The target is 8-oxo-dGTP diphosphatase from Nocardiopsis.

Target sequence: MQDGDGNGWVSLPDGSRRWGLYGAAGLLLYADDMSGTGHVLLQHRAEWTHMGGLWGIPGGARNRDETPLEAAVREFREEVTGDLSEYTVLGVHEHDLSVWRYDTFLVRMPELVPFHPGNSESLEVRWVSLDEAGGLPLLPAFRSAWPQLLAGLGAPSETSGA

Starting binder sequence: MKERVLELTLKGKHEGLKAKLSLKQVSEDSDKFEVTRTISKDGEEETTVTFINLDPDDEDAIDDAFYNLDADLVEELKEKFGLEFAYSPPF

Predicted complex (target, then binder):
Amino acid sequence: MQDGDGNGWVSLPDGSRRWGLYGAAGLLLYADDMSGTGHVLLQHRAEWTHMGGLWGIPGGARNRDETPLEAAVREFREEVTGDLSEYTVLGVHEHDLSVWRYDTFLVRMPELVPFHPGNSESLEVRWVSLDEAGGLPLLPAFRSAWPQLLAGLGAPSETSGA
Amino acid sequence: MKERVLELTLKGKHEGLKAKLSLKQVSEDSDKFEVTRTISKDGEEETTVTFINLDPDDEDAIDDAFYNLDADLVEELKEKFGLEFAYSPPF
């Protein structure tokens, strides 16, 4: 990480901690396969990392001078190899604890672009169907957010009046 | 009885280093949780037992405690063995 990065712990009022001096952010990539079945891109965390062996999304601590989206994209590119040149932001899920926050950006890709681990912190990067995703050993906070994330992936930019 | 467990077995240059973290409710009606940390290097094992209080009906609090306990274990492994672990947000 560069000088002035957000690596560090924030203390909550109850004495617990969260990683990220300026909060954190990540990308939940979504795409349909050729059959129209929706998939999300998930990362299998290396066993030797904090909360290792669980599944989540590419992301991490925000640097002071970044927007949350800039942080999410930077972390994605640091952790994942593949073509992230064409994408559409569908929305953002905000997990705001006042003194600390995590922003998950819901991002549509044009197709199931082949992505691979970009460093040793991930064992695997994989497109997982929406039906399968909920059954993986997910990071607990991501698991708790999953129903809201799913709703955000299905929300159209314009409501038809139904 | 609430419980959270994580095991770590390193490979490559740190082969032979293992660790385990356990957070376990002492009994079904108790708010007392036992924290067990086991660090093993090349067959030599050290176990530490401590206790904390948590609401057993608050799954988020148990998960948050476990997240922080795992961070403490990672920090100890980094300090004792010169490892380069990445810390993570809980997402």

All structures and effects described here come from computation, and none has been measured in an experiment.

The first mutant changes the binder from I to E at position 52, Y to F at position 87 and S to D at position 88. I52, on the fourth strand, has no stable target contact. In the C-terminal loop, Y87 rests against target W9, W19 and H50, and S88 hydrogen-bonds to target R45 and H50. The mutant scores below the starting design, which remains the baseline. It docks differently, with E52 meeting target T88 and R108 and positions 87 and 88 disengaged. A new salt bridge to R108 and a weakened loop may together favor this pose.

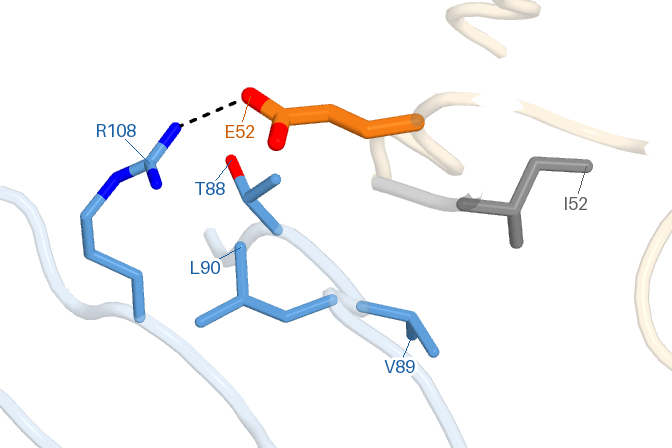
I to E at position 52 near target T88, V89, L90 and R108, with the old binder overlaid on the new pose (old side chain gray, new orange, target residues blue). Only one of the repeated predictions is pictured each time, with dashes for its possible hydrogen bonds; the text counts only contacts that most of the models share.

The next mutant carries L to F at position 8, Y to E at position 87 and P to G at position 89. L8, on the first strand, touches target W48, Y87 lies among aromatic rings, and P89 fits against target A24, G60, W100 and Y102. It scores far below the baseline. No reliable pose emerges, plausibly because the loop trades two packing rings for a charge and a flexible glycine.

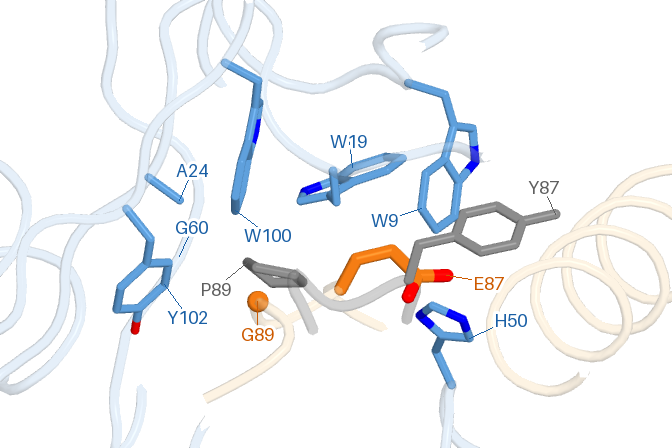
P to G at position 89 and Y to E at position 87, with target W9, W19, H50, W100 and Y102.

D to E at position 64 is paired with P to S at position 89. D64, on the helix, forms a salt bridge with target R18, while P89 sits by target W100 and Y102. The pair scores far below the baseline, and its placement is uncertain. Since glutamate preserves the charge, losing the proline is the likelier cause.

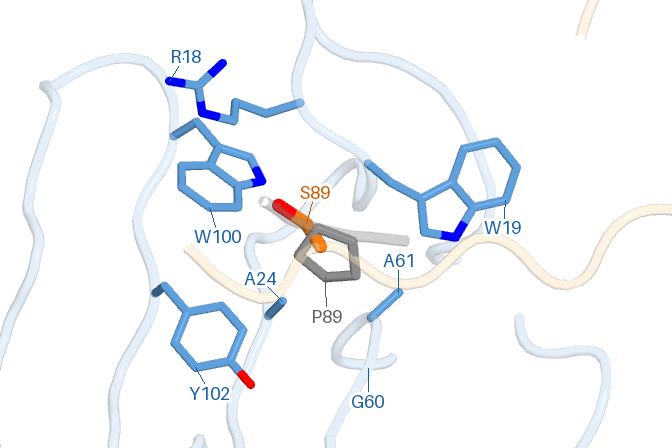
P to S at position 89, with target A24, G60, W100 and Y102.

Another mutant combines Y to L at position 67, Y to W at position 87 and P to V at position 90. Helix residue Y67 contacts target W9, R18, H50 and M51 and hydrogen-bonds to the W19 backbone. Y87 touches target W9, W19 and H50, and P90 touches target R18 and W100. The result is below the baseline. W87 keeps its partners, but L67 reaches only target H50, and V90 shifts to target H50, M51 and L139. Leucine probably cannot replace the tyrosine's broad, hydrogen-bonding side chain.

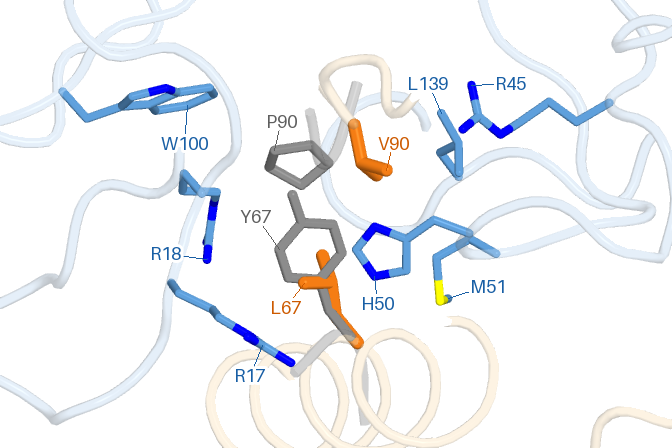
Y to L at position 67 and P to V at position 90, with target R18, H50, M51, W100 and L139.

On the helix, D to N at position 64, N to D at position 68 and D to N at position 72 come together. D64 and D72 pair with target R18 and R17 respectively, while N68 touches target S16 and hydrogen-bonds to R17. This mutant scores below the baseline. Both salt bridges become hydrogen bonds, and D68 only grazes target R17, suggesting that the original placement of charges suits these arginines better.

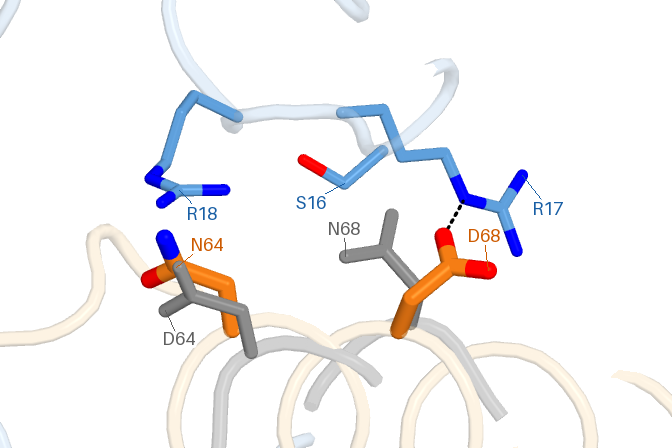
N to D at position 68 and D to N at position 64, with target S16, R17 and R18.

D to E at position 63 accompanies D to N at position 70, also on the helix. D63 touches target P140 and pairs with R143. D70 lies against target H50 and M51, hydrogen-bonding to the latter's backbone. The score falls far below the baseline. Without a dependable pose, contacts cannot explain why such conservative substitutions cost so much.

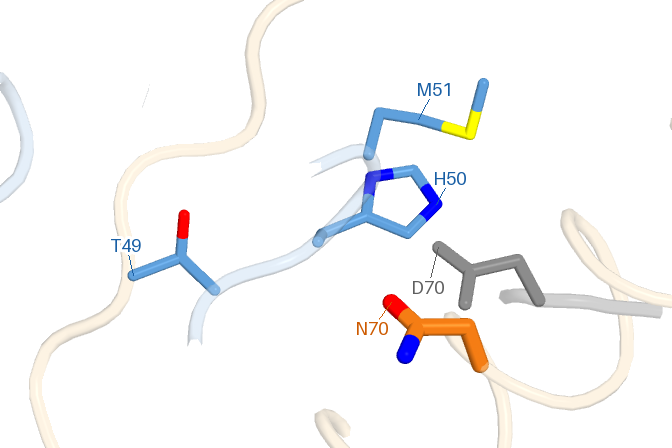
D to N at position 70, with target T49, H50 and M51.

D to N at position 70 recurs with T to I at position 9 and S to K at position 88. D70 contacts target H50 and M51, loop residue T9 brushes target E47, and S88 bonds to target R45 and H50. The combination scores below the baseline. N70 retains the aspartate's contacts, and I9 skims target W48. K88 gains a salt bridge to target E79 but lies near R45, while binder Y67 loses target R18 and W19. Repulsion from R45 may outweigh the new pairing.

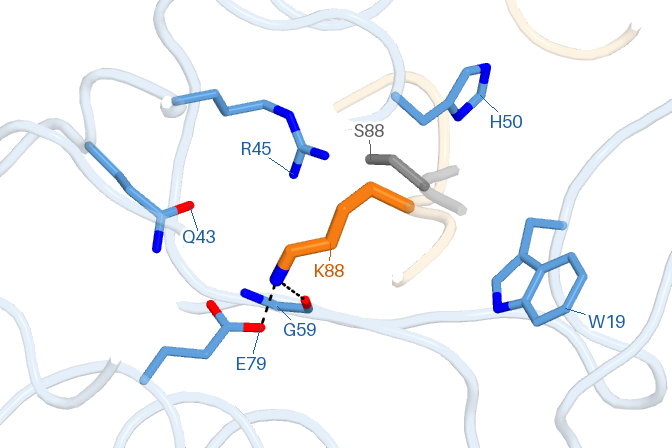
S to K at position 88, with target R45, H50, G59 and E79.

Y to Q at position 67 and D to T at position 70 replace two helix residues that both press against target H50 and M51. The mutant scores far below the baseline and cannot be placed with confidence. Loss of the aromatic ring is a plausible cause, although β-branched threonine may also strain the helix.

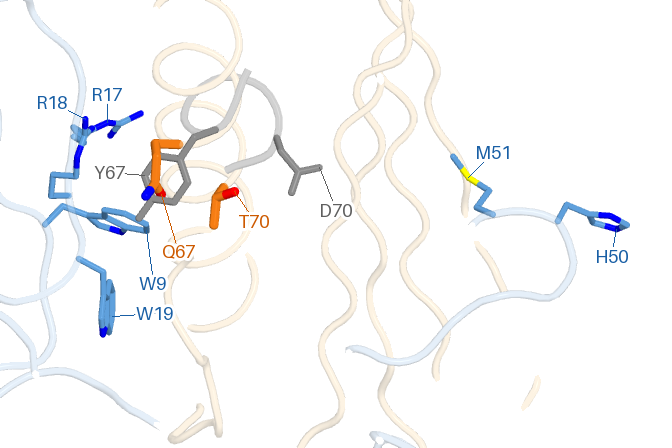
Y to Q at position 67 and D to T at position 70, with target W9, R18, W19, H50 and M51.

Y to I at position 87 is tested with F to W at position 91. Y87 meets target W9, W19 and H50, and the terminal F91 nestles among target H95, Y102, A141 and F142. Together they score below the baseline. Both new residues keep those partners and W91 adds target W100, but the backbone hydrogen bond between binder A86 and target H50 disappears. The altered shapes may displace the loop.

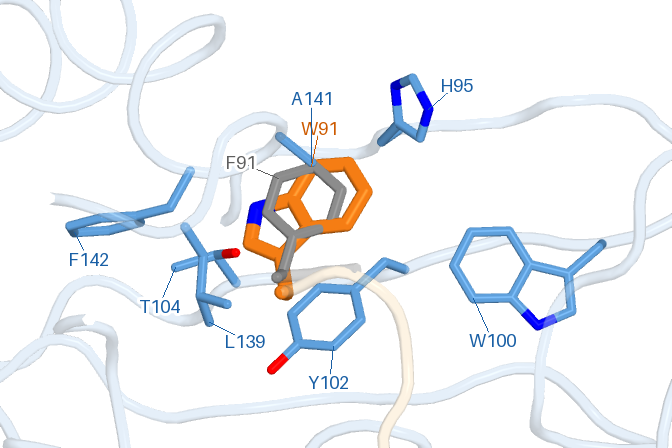
F to W at position 91, with target H95, W100, Y102, A141 and F142.

The following mutant has N to Q at position 68, A to Y at position 71 and S to V at position 88. N68 engages target S16 and R17, helix residue A71 touches target W9 and H50, and S88 bonds to target R45 and H50. It scores far below the baseline, with no trustworthy pose. Tyrosine may crowd the helix contact, and valine lacks the serine's hydroxyl.

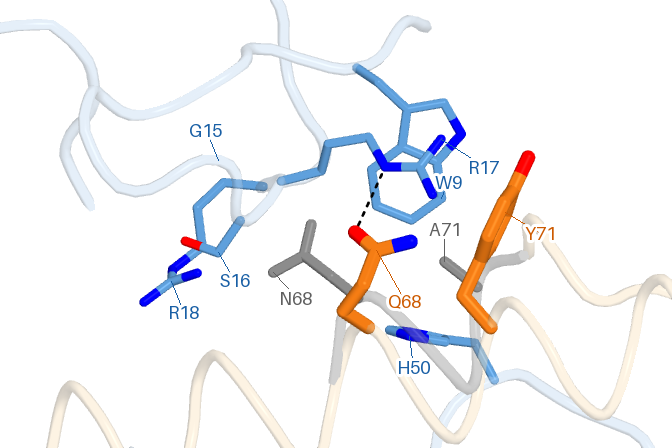
N to Q at position 68 and A to Y at position 71, with target W9, S16, R17 and H50.

D to G at position 63, A to G at position 71 and V to L at position 74 all lie on the helix. D63 contacts target P140 and R143, A71 contacts target W9 and H50, and V74 also touches H50. The mutant scores far above the baseline and replaces it, so all three substitutions carry forward. The G71 backbone hydrogen-bonds to target H50, and L74 rests on that histidine. G63 has no salt bridge, and binder N68 loses some bonding to target R17. Glycine at 71 may let the helix approach H50 while leucine fills space beside it, but no substitution is tested alone.

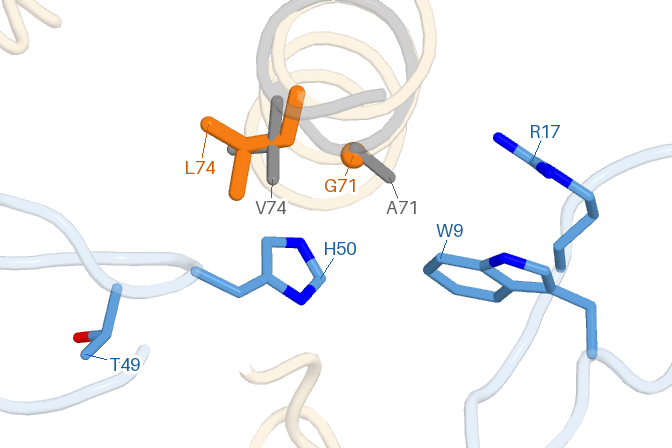
A to G at position 71 and V to L at position 74, with target W9, R17, T49 and H50.

On this baseline come L to A at position 8, L to F at position 74 and F to H at position 85. L8 touches target E47 and W48, L74 touches target H50, and loop residue F85 just reaches target W48. The score is far below the baseline, and the pose is unresolved. Reduced hydrophobic cover for W48 or crowding at H50 could be responsible.

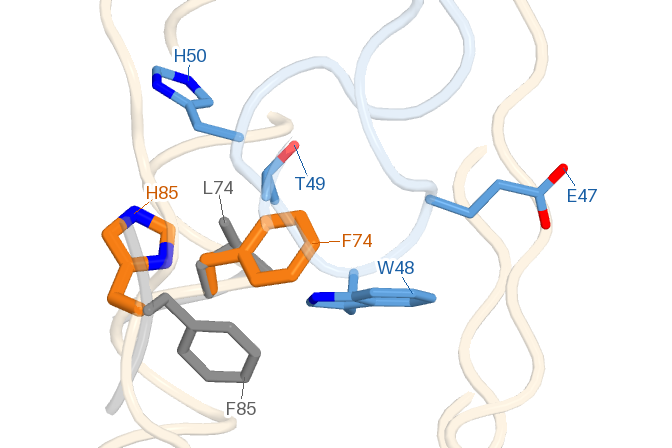
L to F at position 74 and F to H at position 85, overlaid on the earlier design's pose, with target E47, W48, T49 and H50.

L to P at position 10 is combined with K to E at position 78. Loop residue L10 lies against target W48, whereas K78 on the helix has no lasting target contact. Scoring above the baseline, this mutant becomes the new one. P10 still touches target W48 and E78 still has no stable partner, but binder E75 gains a salt bridge to target R17. A stiffer loop or a more negative helix near the target's arginines may contribute.

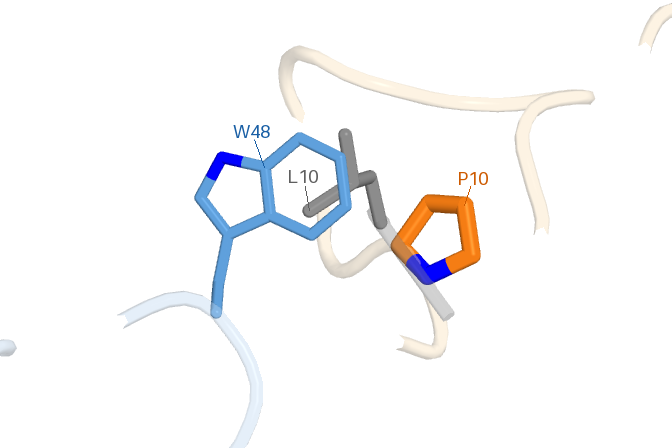
L to P at position 10, with target W48.

A further mutant has H to N at position 14 and I to F at position 39. Loop residue H14 touches target W48, and I39, on the third strand, makes no persistent target contact. It scores about level with the baseline, and neither substitution is kept. Neither new residue steadily engages the target, so the histidine's contact appears dispensable.

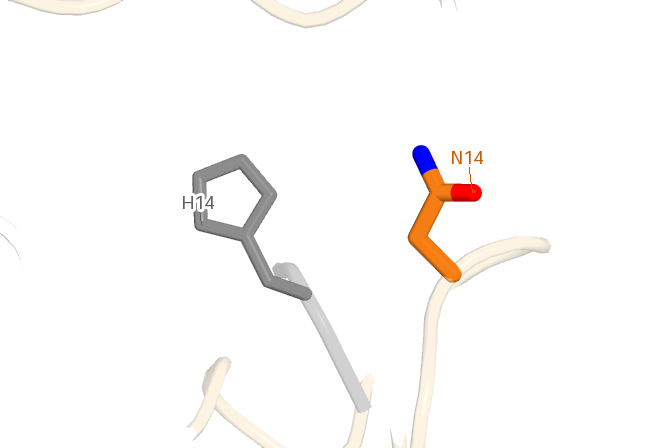
H to N at position 14, with the old binder overlaid on the new pose and no target residue near enough to draw.

L to S at position 8 comes with G to H at position 71. L8 covers target W48, and the G71 backbone bonds to target H50. This pair scores far below the baseline. S8 hardly reaches target W48, and although H71 contacts target W9, R17 and H50, binder E75 loses its bond to W9 and binder L6 moves from target M51 to W48. Bulk at 71, lost hydrophobic packing at 8, or both probably outweigh the added contacts.

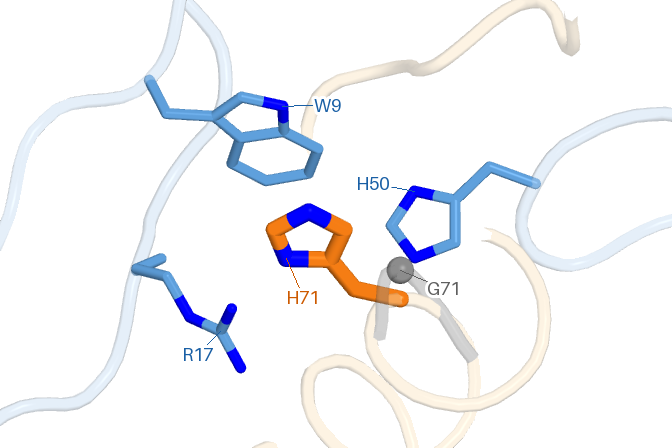
G to H at position 71, with target W9, R17 and H50.

The best design carries P10, G63, G71, L74 and E78. It scores far above the starting design, and its interface is predicted with confidence.

Final binder sequence: MKERVLELTPKGKHEGLKAKLSLKQVSEDSDKFEVTRTISKDGEEETTVTFINLDPDDEDAIGDAFYNLDGDLLEELEEKFGLEFAYSPPF

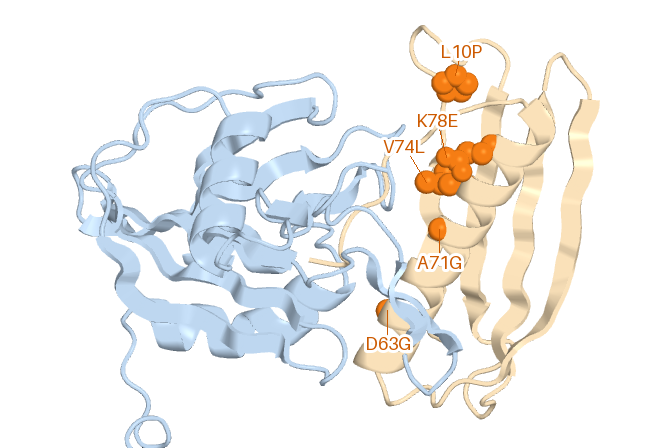
The final complex, with the target pale blue, the binder pale orange and side chains that differ from the start as orange spheres.

The predictions favor a binder whose helix surrounds target H50 and M51 while its C-terminal loop lies along the target's aromatic residues. Because substitutions always come in groups, preferences at single positions are inferred. The helix does best with tyrosine at 67, aspartate at 70, glycine at 71 and an aliphatic leucine at 74. Acidic residues at 64, 72 and 75 complement target R17 and R18, whereas the salt bridge at 63 appears unnecessary. The loop favors tyrosine at 87, a small hydrogen-bonding serine at 88, prolines at 89 and 90, and phenylalanine at 91. Nonpolar residues at binder positions 8, 10 and 85 cover target W48. The predictions argue against bulk at 71, either charge at 88, removal of the rings at 67 or 89, a small side chain at 8, and neutralizing the acids that face target R17 and R18.